The target is a bacterial YtkA-like domain-containing protein.

Target sequence: MSSRMNSVPDELDTSTSLLSENGLFKVTYSIPDEPIPINTMQSWILHVETPDGLPVENAQINVDGDMPQHGHGLPTRPQVTEYLGNGDYKVEGLKFHMQGWWIVEFDITAQDKSDHVTFNLVLTQ

Starting minibinder: MIRLDLKTPEELIKYIFENKDLIEKFFDLSVNSDGIIELKIKDDDLIYKIYKKDGKYVIEMTLPPDMPYAATPSLSLDYFLDILEQQFNNNQ

A model of the two together, with the target as the first chain:
Amino acid sequence: MSSRMNSVPDELDTSTSLLSENGLFKVTYSIPDEPIPINTMQSWILHVETPDGLPVENAQINVDGDMPQHGHGLPTRPQVTEYLGNGDYKVEGLKFHMQGWWIVEFDITAQDKSDHVTFNLVLTQ
Amino acid sequence: MIRLDLKTPEELIKYIFENKDLIEKFFDLSVNSDGIIELKIKDDDLIYKIYKKDGKYVIEMTLPPDMPYAATPSLSLDYFLDILEQQFNNNQ
């Protein structure tokens, strides 16, 4: 069998808004244009709030991405470059270089609390 | 549809040079003075490099050094083969 990829789960949650793993943050990303482009350096706005809907300020956020079926990172080092106010953070340096199942992960630390959230993308263009 | 059943980097290198016409539809292929094989995607800034380091072949994906946020991850053979297959089969 020469298949180099695991099956993409049929029931992947591709929501753009998720509660972080331990429930500490409600995290939403937005992009300027849909669909998410392949092979294009792009920026996202990441919104971070408490579960009660209060914006989270002064968060330290680490960004990473990979393809779970291949286990390697992006050709870029995406990062938060700017706090935009009201819980919004500019994420720059995202580039998805092929079709398939991607994840984008965020480690969020604010006010002595840390949590993690993973977004699924299925890119087919 | 093209499927690549290559098991080693040596087989990959042989395939690339035996199939230059196909490769060069999608990549600019070169070998520099250090023996590094470079595949630059036409219409994109991505460059794939294949070379020997410490007795083992390495496949790297990179962007030009002056581009912001550039990284240089190493790729497994299988992942690079998936990239090639997508280029060959999504040739629209």

All structures and binding changes here are computed predictions, not measurements.

## Variant 1: positions 69 and 78

Introducing Tyr69 to Gly and Asp78 to Gln is predicted to lower binding sharply. The binder's Tyr69, in a loop, lies across target Gln79, Thr81, Glu92 and Gly93, hydrogen-bonding to Glu92 and pairing backbones with Arg77. Asp78, in helix 3, rests against target Arg4. The variant cannot be placed reliably. Glycine removes the ring and loosens the loop, while glutamine removes a negative charge beside an arginine, so either could be responsible.

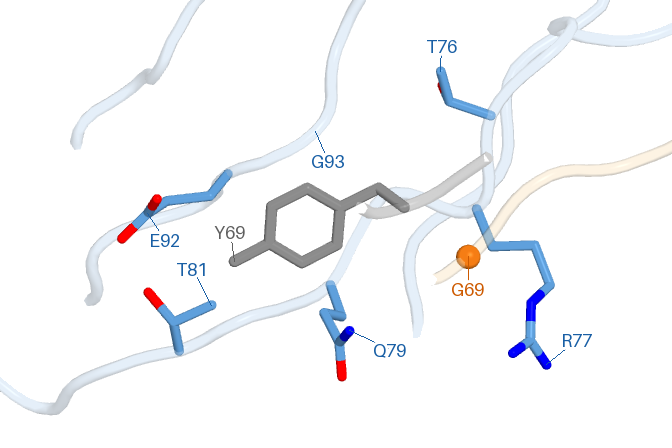
Tyr69 to Gly near target Arg77, Gln79, Thr81, Glu92 and Gly93, with the old side chain gray, the new one orange and target residues blue. These views use one predicted model apiece and draw its polar contacts as dashes; only those that persist from model to model count as bonds in the text.

## Variant 2: positions 44, 46 and 71

One would expect the variant with Asp44 to Ile, Leu46 to Ile and Ala71 to Met to bind more weakly than the running best, still the starting design. Among these loop residues, Ile44 trades a salt bridge with target Lys95 for contact with Asn39, and Ile46 keeps Lys95 but loses Pro75. Met71 makes the same contacts as alanine, including backbone pairing with target Pro75. The losses at 44 and 46 are the visible suspects.

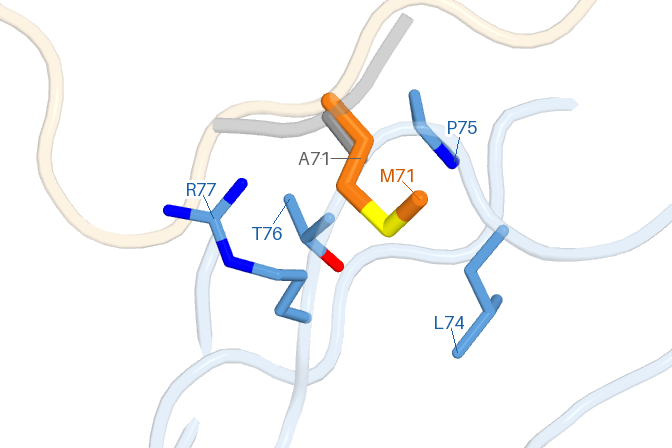
Ala71 to Met beside target Pro75, Thr76 and Arg77.

## Variant 3: positions 63, 82 and 85

The variant with Leu63 to Phe, Asp82 to Asn and Glu85 to Phe shows greatly reduced predicted binding. In the running best, the helix 3 acids Asp82 and Glu85 both form salt bridges with target Arg4, and Asp82 also hydrogen-bonds to target His70. The binder's loop residue Leu63 leans on target Lys95. No dependable complex emerges after the edits, plausibly because neither asparagine nor phenylalanine can balance the arginine's charge.

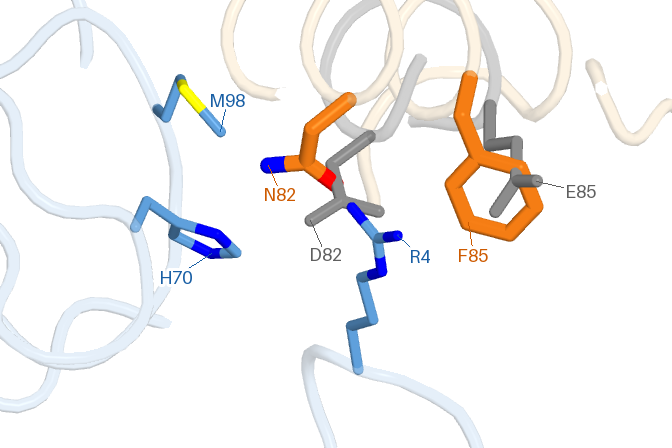
Asp82 to Asn and Glu85 to Phe with target Arg4, His70 and Met98.

## Variant 4: positions 44, 61 and 70

For Asp44 to Pro, Met61 to Arg and Ala70 to Ser, the model expects binding to fall steeply. The binder's Met61, on strand 4, sits against target Pro75 and His97, and Ala70 makes a backbone hydrogen bond to target Arg77. The new arrangement is too uncertain to read. Still, proline cannot keep the salt bridge to target Lys95, and arginine brings positive charge near that lysine where a nonpolar side chain was.

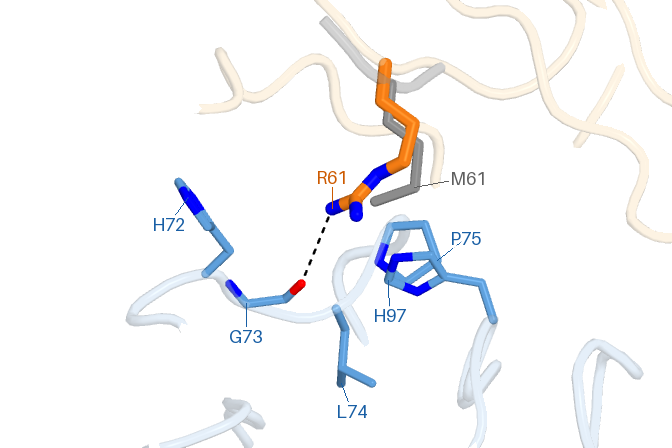
Met61 to Arg near target Leu74, Pro75 and His97.

## Variant 5: positions 69, 73 and 81

I'd call Tyr69 to Phe, Pro73 to Leu and Leu81 to Met a winner for predicted binding. Phe69 keeps the ring contacts and backbone pairing, so the hydrogen bond to target Glu92 looks dispensable. On strand 5, Leu73 touches target His72 and Gly73, where proline touched Leu74 and Pro75. Replacing proline also frees a backbone NH, which may suit a strand. Met81 stays against target Arg4, while the binder's Ile83 slips off target Met98. No edit earns the credit alone, and all three enter the running best.

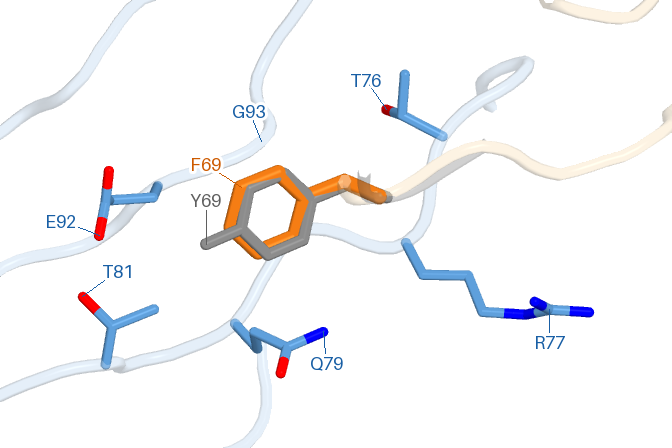
Tyr69 to Phe against target Gln79, Thr81, Glu92 and Gly93.

## Variant 6: positions 70, 79 and 85

Introducing Ala70 to Leu, Tyr79 to Arg and Glu85 to His should, by prediction, weaken binding severely. The binder's Tyr79 projects from helix 3 into a pocket of target Met67, His70, His72, His97 and Met98, hydrogen-bonding to His97. The variant finds no trustworthy docking position. A charged arginine probably suits that methionine and histidine lining poorly, though the edits also enlarge residue 70 and remove an acid facing target Arg4.

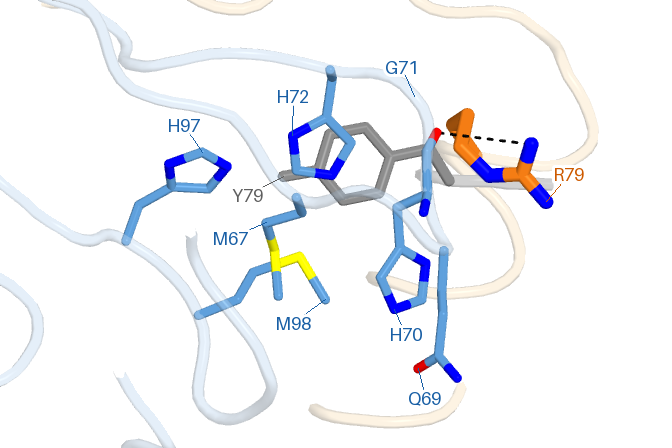
Tyr79 to Arg among target Met67, His70, His72, His97 and Met98.

## Variant 7: positions 63 and 74

With Leu63 to Glu and Ser74 to Ala, one would expect weaker binding than the running best. Glu63 gains a salt bridge to target Lys95, but the binder's Leu46 loses touch with that lysine. Ala74, on strand 5, retains the backbone hydrogen bond to target His72, and Ile83 regains target Met98. The contacts don't clearly explain the drop. Perhaps the new ion pair cannot repay the loss of leucine's nonpolar surface.

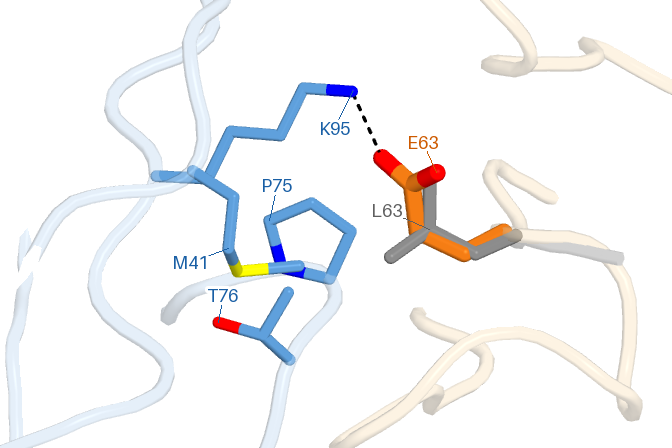
Leu63 to Glu near target Met41, Pro75 and Lys95.

## Variant 8: positions 67, 68 and 86

The variant carrying binder edits Met67 to Tyr, Pro68 to Asp and Gln86 to Met shows a large fall in computed binding. Tyr67 picks up contact with target Met41, which residue 68 only grazes before and after. In helix 3, Met86 keeps target Met98 but loses Gln99, including glutamine's hydrogen bond to its backbone. That loss may matter, as may removing a proline from the loop leading into Phe69.

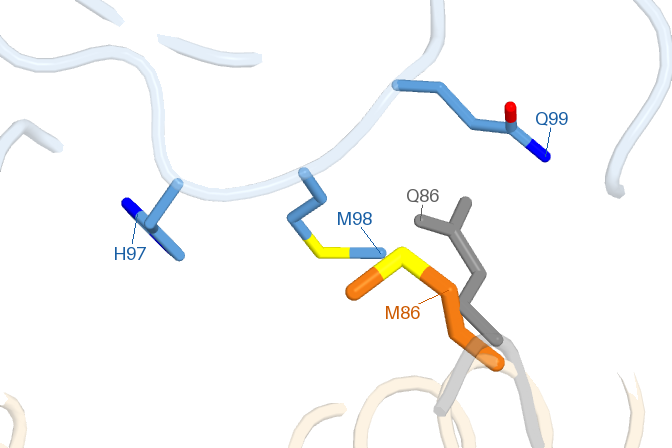
Gln86 to Met beside target His97, Met98 and Gln99.

## Variant 9: positions 4 and 81

For Leu4 to Phe and Met81 to Ala, the model expects binding to fall. Both binder positions disengage from target Arg4: the loop residue 4 loses its backbone hydrogen bond, and Ala81 no longer reaches the arginine as leucine and methionine do. This suggests that Arg4 benefits from close neighbours as well as opposite charges.

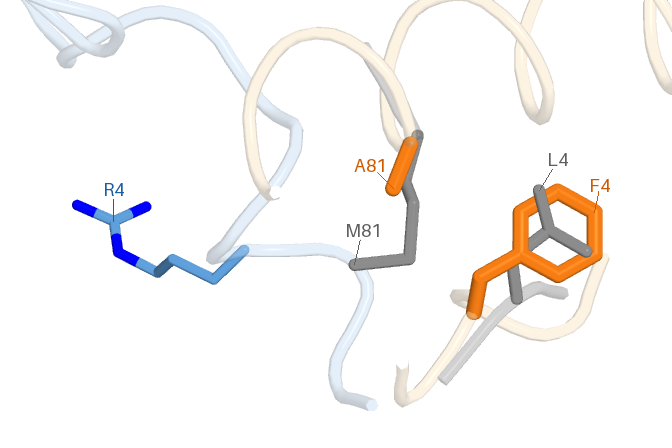
Leu4 to Phe and Met81 to Ala around target Arg4.

## Variant 10: positions 73 and 85

I'd call Leu73 to Glu with Glu85 to Asp a predicted gain for binding. Glu73 gives up contact with target His72 but hydrogen-bonds to the backbone of target Gly73. The shorter Asp85 keeps the salt bridge to target Arg4, and the binder's Asp78 now touches target Ser3 and bonds to its backbone. These added hydrogen bonds may outweigh a repulsion that reappears between binder Arg3 and target Arg4. Both edits are carried into the running best.

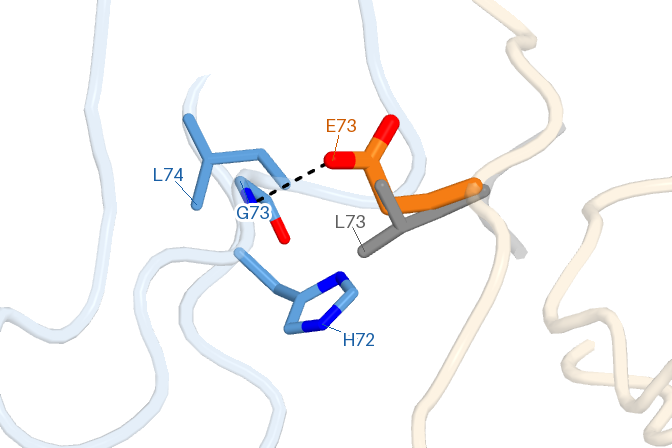
Leu73 to Glu alongside target His72, Gly73 and Leu74.

## Variant 11: positions 73, 81 and 86

Introducing Glu73 to Lys, Met81 to Leu and Gln86 to Asp is predicted to lower binding. Lys73 bonds to the backbone of target Leu74 instead of Gly73, and Leu81 still touches target Arg4. Asp86, shorter than glutamine and lacking its amide donor, loses target Gln99, while the binder's Ile83 comes off target Met98. The loss of Gln99 echoes variant 8, though the charge reversal at 73 could also contribute.

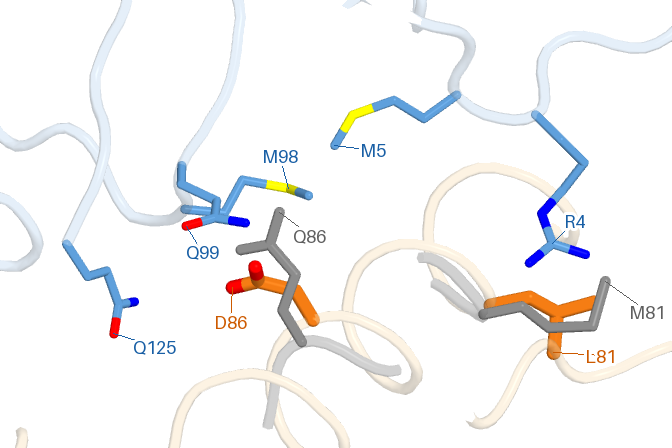
Gln86 to Asp and Met81 to Leu with target Arg4, Met98 and Gln99.

## Variant 12: positions 5, 75 and 79

One would expect the variant with Asp5 to Glu, Leu75 to Asn and Tyr79 to Thr to bind far more weakly than the running best. Binder residue 5 has no lasting contact either way, and residue 75 loses only a glancing one with target His72. Thr79 retains just His72 from the target pocket and no longer bonds to His97. The binder's Leu4 and Asp78 also lose hydrogen bonds to target Arg4 and Ser3. The emptied pocket is the likeliest cause.

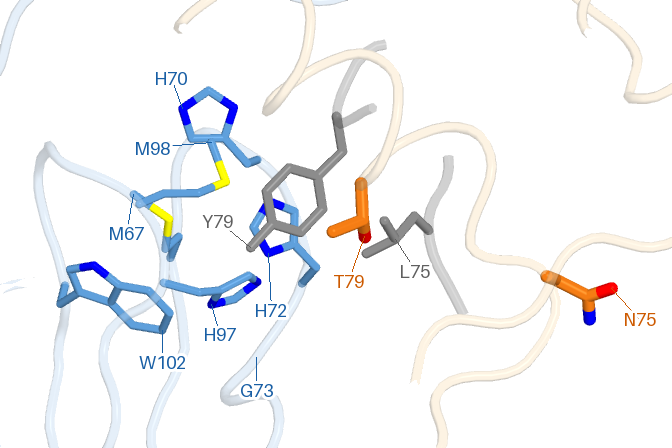
Tyr79 to Thr and Leu75 to Asn near target Met67, His70, His72, His97 and Met98.

## Variant 13: positions 70 and 92

The variant with Ala70 to Ile and Gln92 to Met shows reduced predicted binding. Binder residue 92 makes no consistent contact in either form. Ile70 merely brushes target Pro75, Thr76 and Arg77, and the backbone hydrogen bond to Arg77 disappears. The binder's Asp78 also eases away from target Ser3. I suspect the branched side chain disturbs the loop's close approach to the target.

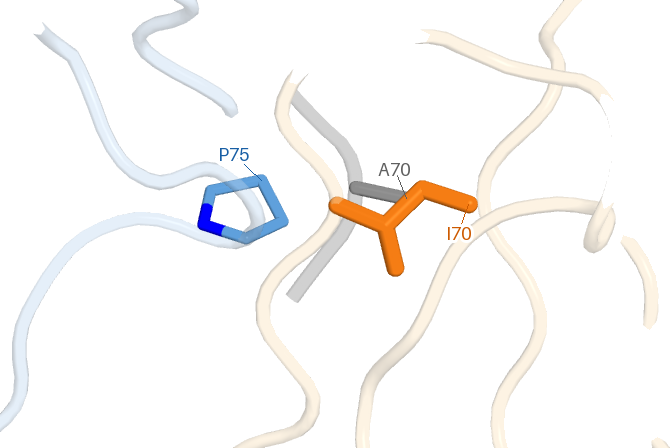
Ala70 to Ile next to target Pro75.

## Variant 14: positions 48, 71 and 85

For Tyr48 to Lys, Ala71 to Leu and Asp85 to Glu, the model expects binding to drop sharply. It gives no credible placement, so only the old contacts offer clues. The binder's Tyr48, on strand 3, skims target His97, and Ala71 nestles against target Thr76 and Arg77. Glu85 already bridges to target Arg4 in earlier designs, which shifts suspicion to crowding by Leu71 or the charge of Lys48.

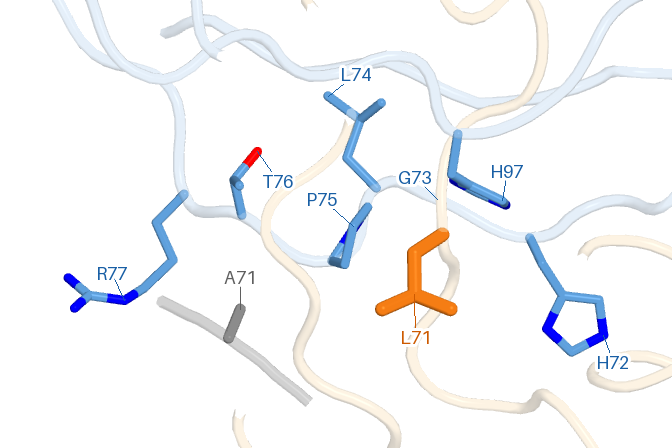
Ala71 to Leu, laid onto the earlier design's pose, near target Pro75, Thr76 and Arg77.

## Variant 15: positions 69, 71 and 79

I'd call Phe69 to Leu, Ala71 to Met and Tyr79 to Phe a heavy loser for predicted binding. Leu69 keeps its backbone pairing but no longer covers target Thr81 and Gly93. Phe79 still fills the pocket, yet without a hydroxyl it cannot hydrogen-bond to target His97. Met71 again preserves alanine's contacts. Both the reduced coverage and the missing bond are plausible causes.

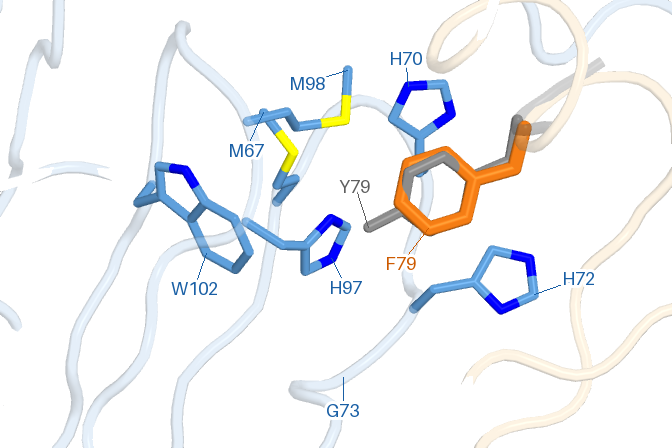
Tyr79 to Phe among target Met67, His70, His72, His97 and Met98.

## Variant 16: positions 61 and 86

Introducing Met61 to Arg and Gln86 to Asp is expected to cut binding substantially. Arg61 still touches target Pro75 and gains a hydrogen bond to His97. However, the binder's Ala71 loses its backbone pairing with Pro75, Leu63 leaves target Lys95, and Leu4 loses its bond to target Arg4. Asp86 again loses target Gln99, although the binder's Asn90 now touches it. Together with variant 4, this suggests arginine at 61 unsettles its surroundings.

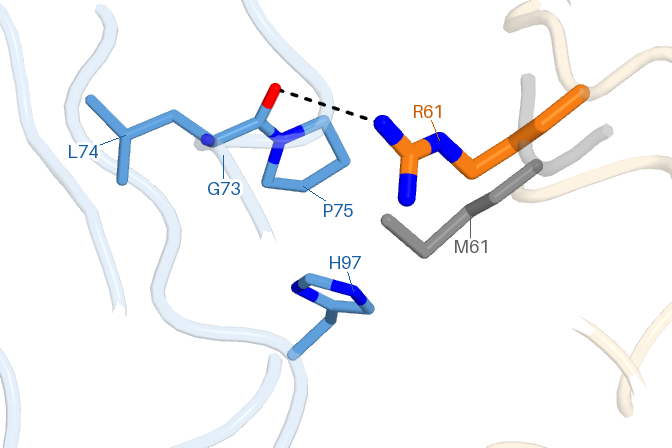
Met61 to Arg beside target Leu74, Pro75 and His97.

## What the target wants

The best design overall is variant 10, which carries Tyr69 to Phe, Pro73 to Glu, Leu81 to Met and Glu85 to Asp. It is predicted to bind better than the start, with a confidently modelled interface.

Final sequence: MIRLDLKTPEELIKYIFENKDLIEKFFDLSVNSDGIIELKIKDDDLIYKIYKKDGKYVIEMTLPPDMPFAATESLSLDYFMDILDQQFNNNQ

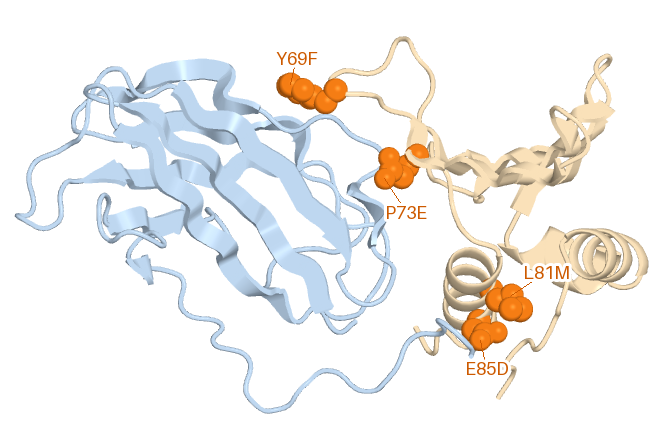
The whole final complex, with the target pale blue, the binder pale orange and side chains that differ from the start as orange spheres.

Every variant combines edits, so preferences at single positions are inferences. The predictions favor a binder that follows the backbone of the target's His72 to Arg77 stretch. That means small residues at binder positions 70 and 71, and Glu73 bonding to target Gly73. An aromatic ring at 69 covers the neighbouring target strands, apparently without needing a hydroxyl. At 79 they favor tyrosine, which both fills the target's methionine and histidine pocket and bonds to His97.

Elsewhere on helix 3, they favor acids at 78, 82 and 85 and a long nonpolar residue at 81 around target Arg4, with Gln86 reaching the backbone of target Gln99. Near target Pro75 and Lys95, they favor nonpolar Leu46, Met61 and Leu63, with Asp44 supplying the salt bridge.

The predictions argue against charge at 61 or 63, bulk at 70 or 71, losing the ring at 69 or 79, and giving up Gln86 or the acids facing target Arg4. A new polar contact does not seem to pay when existing packing or backbone pairing is lost with it.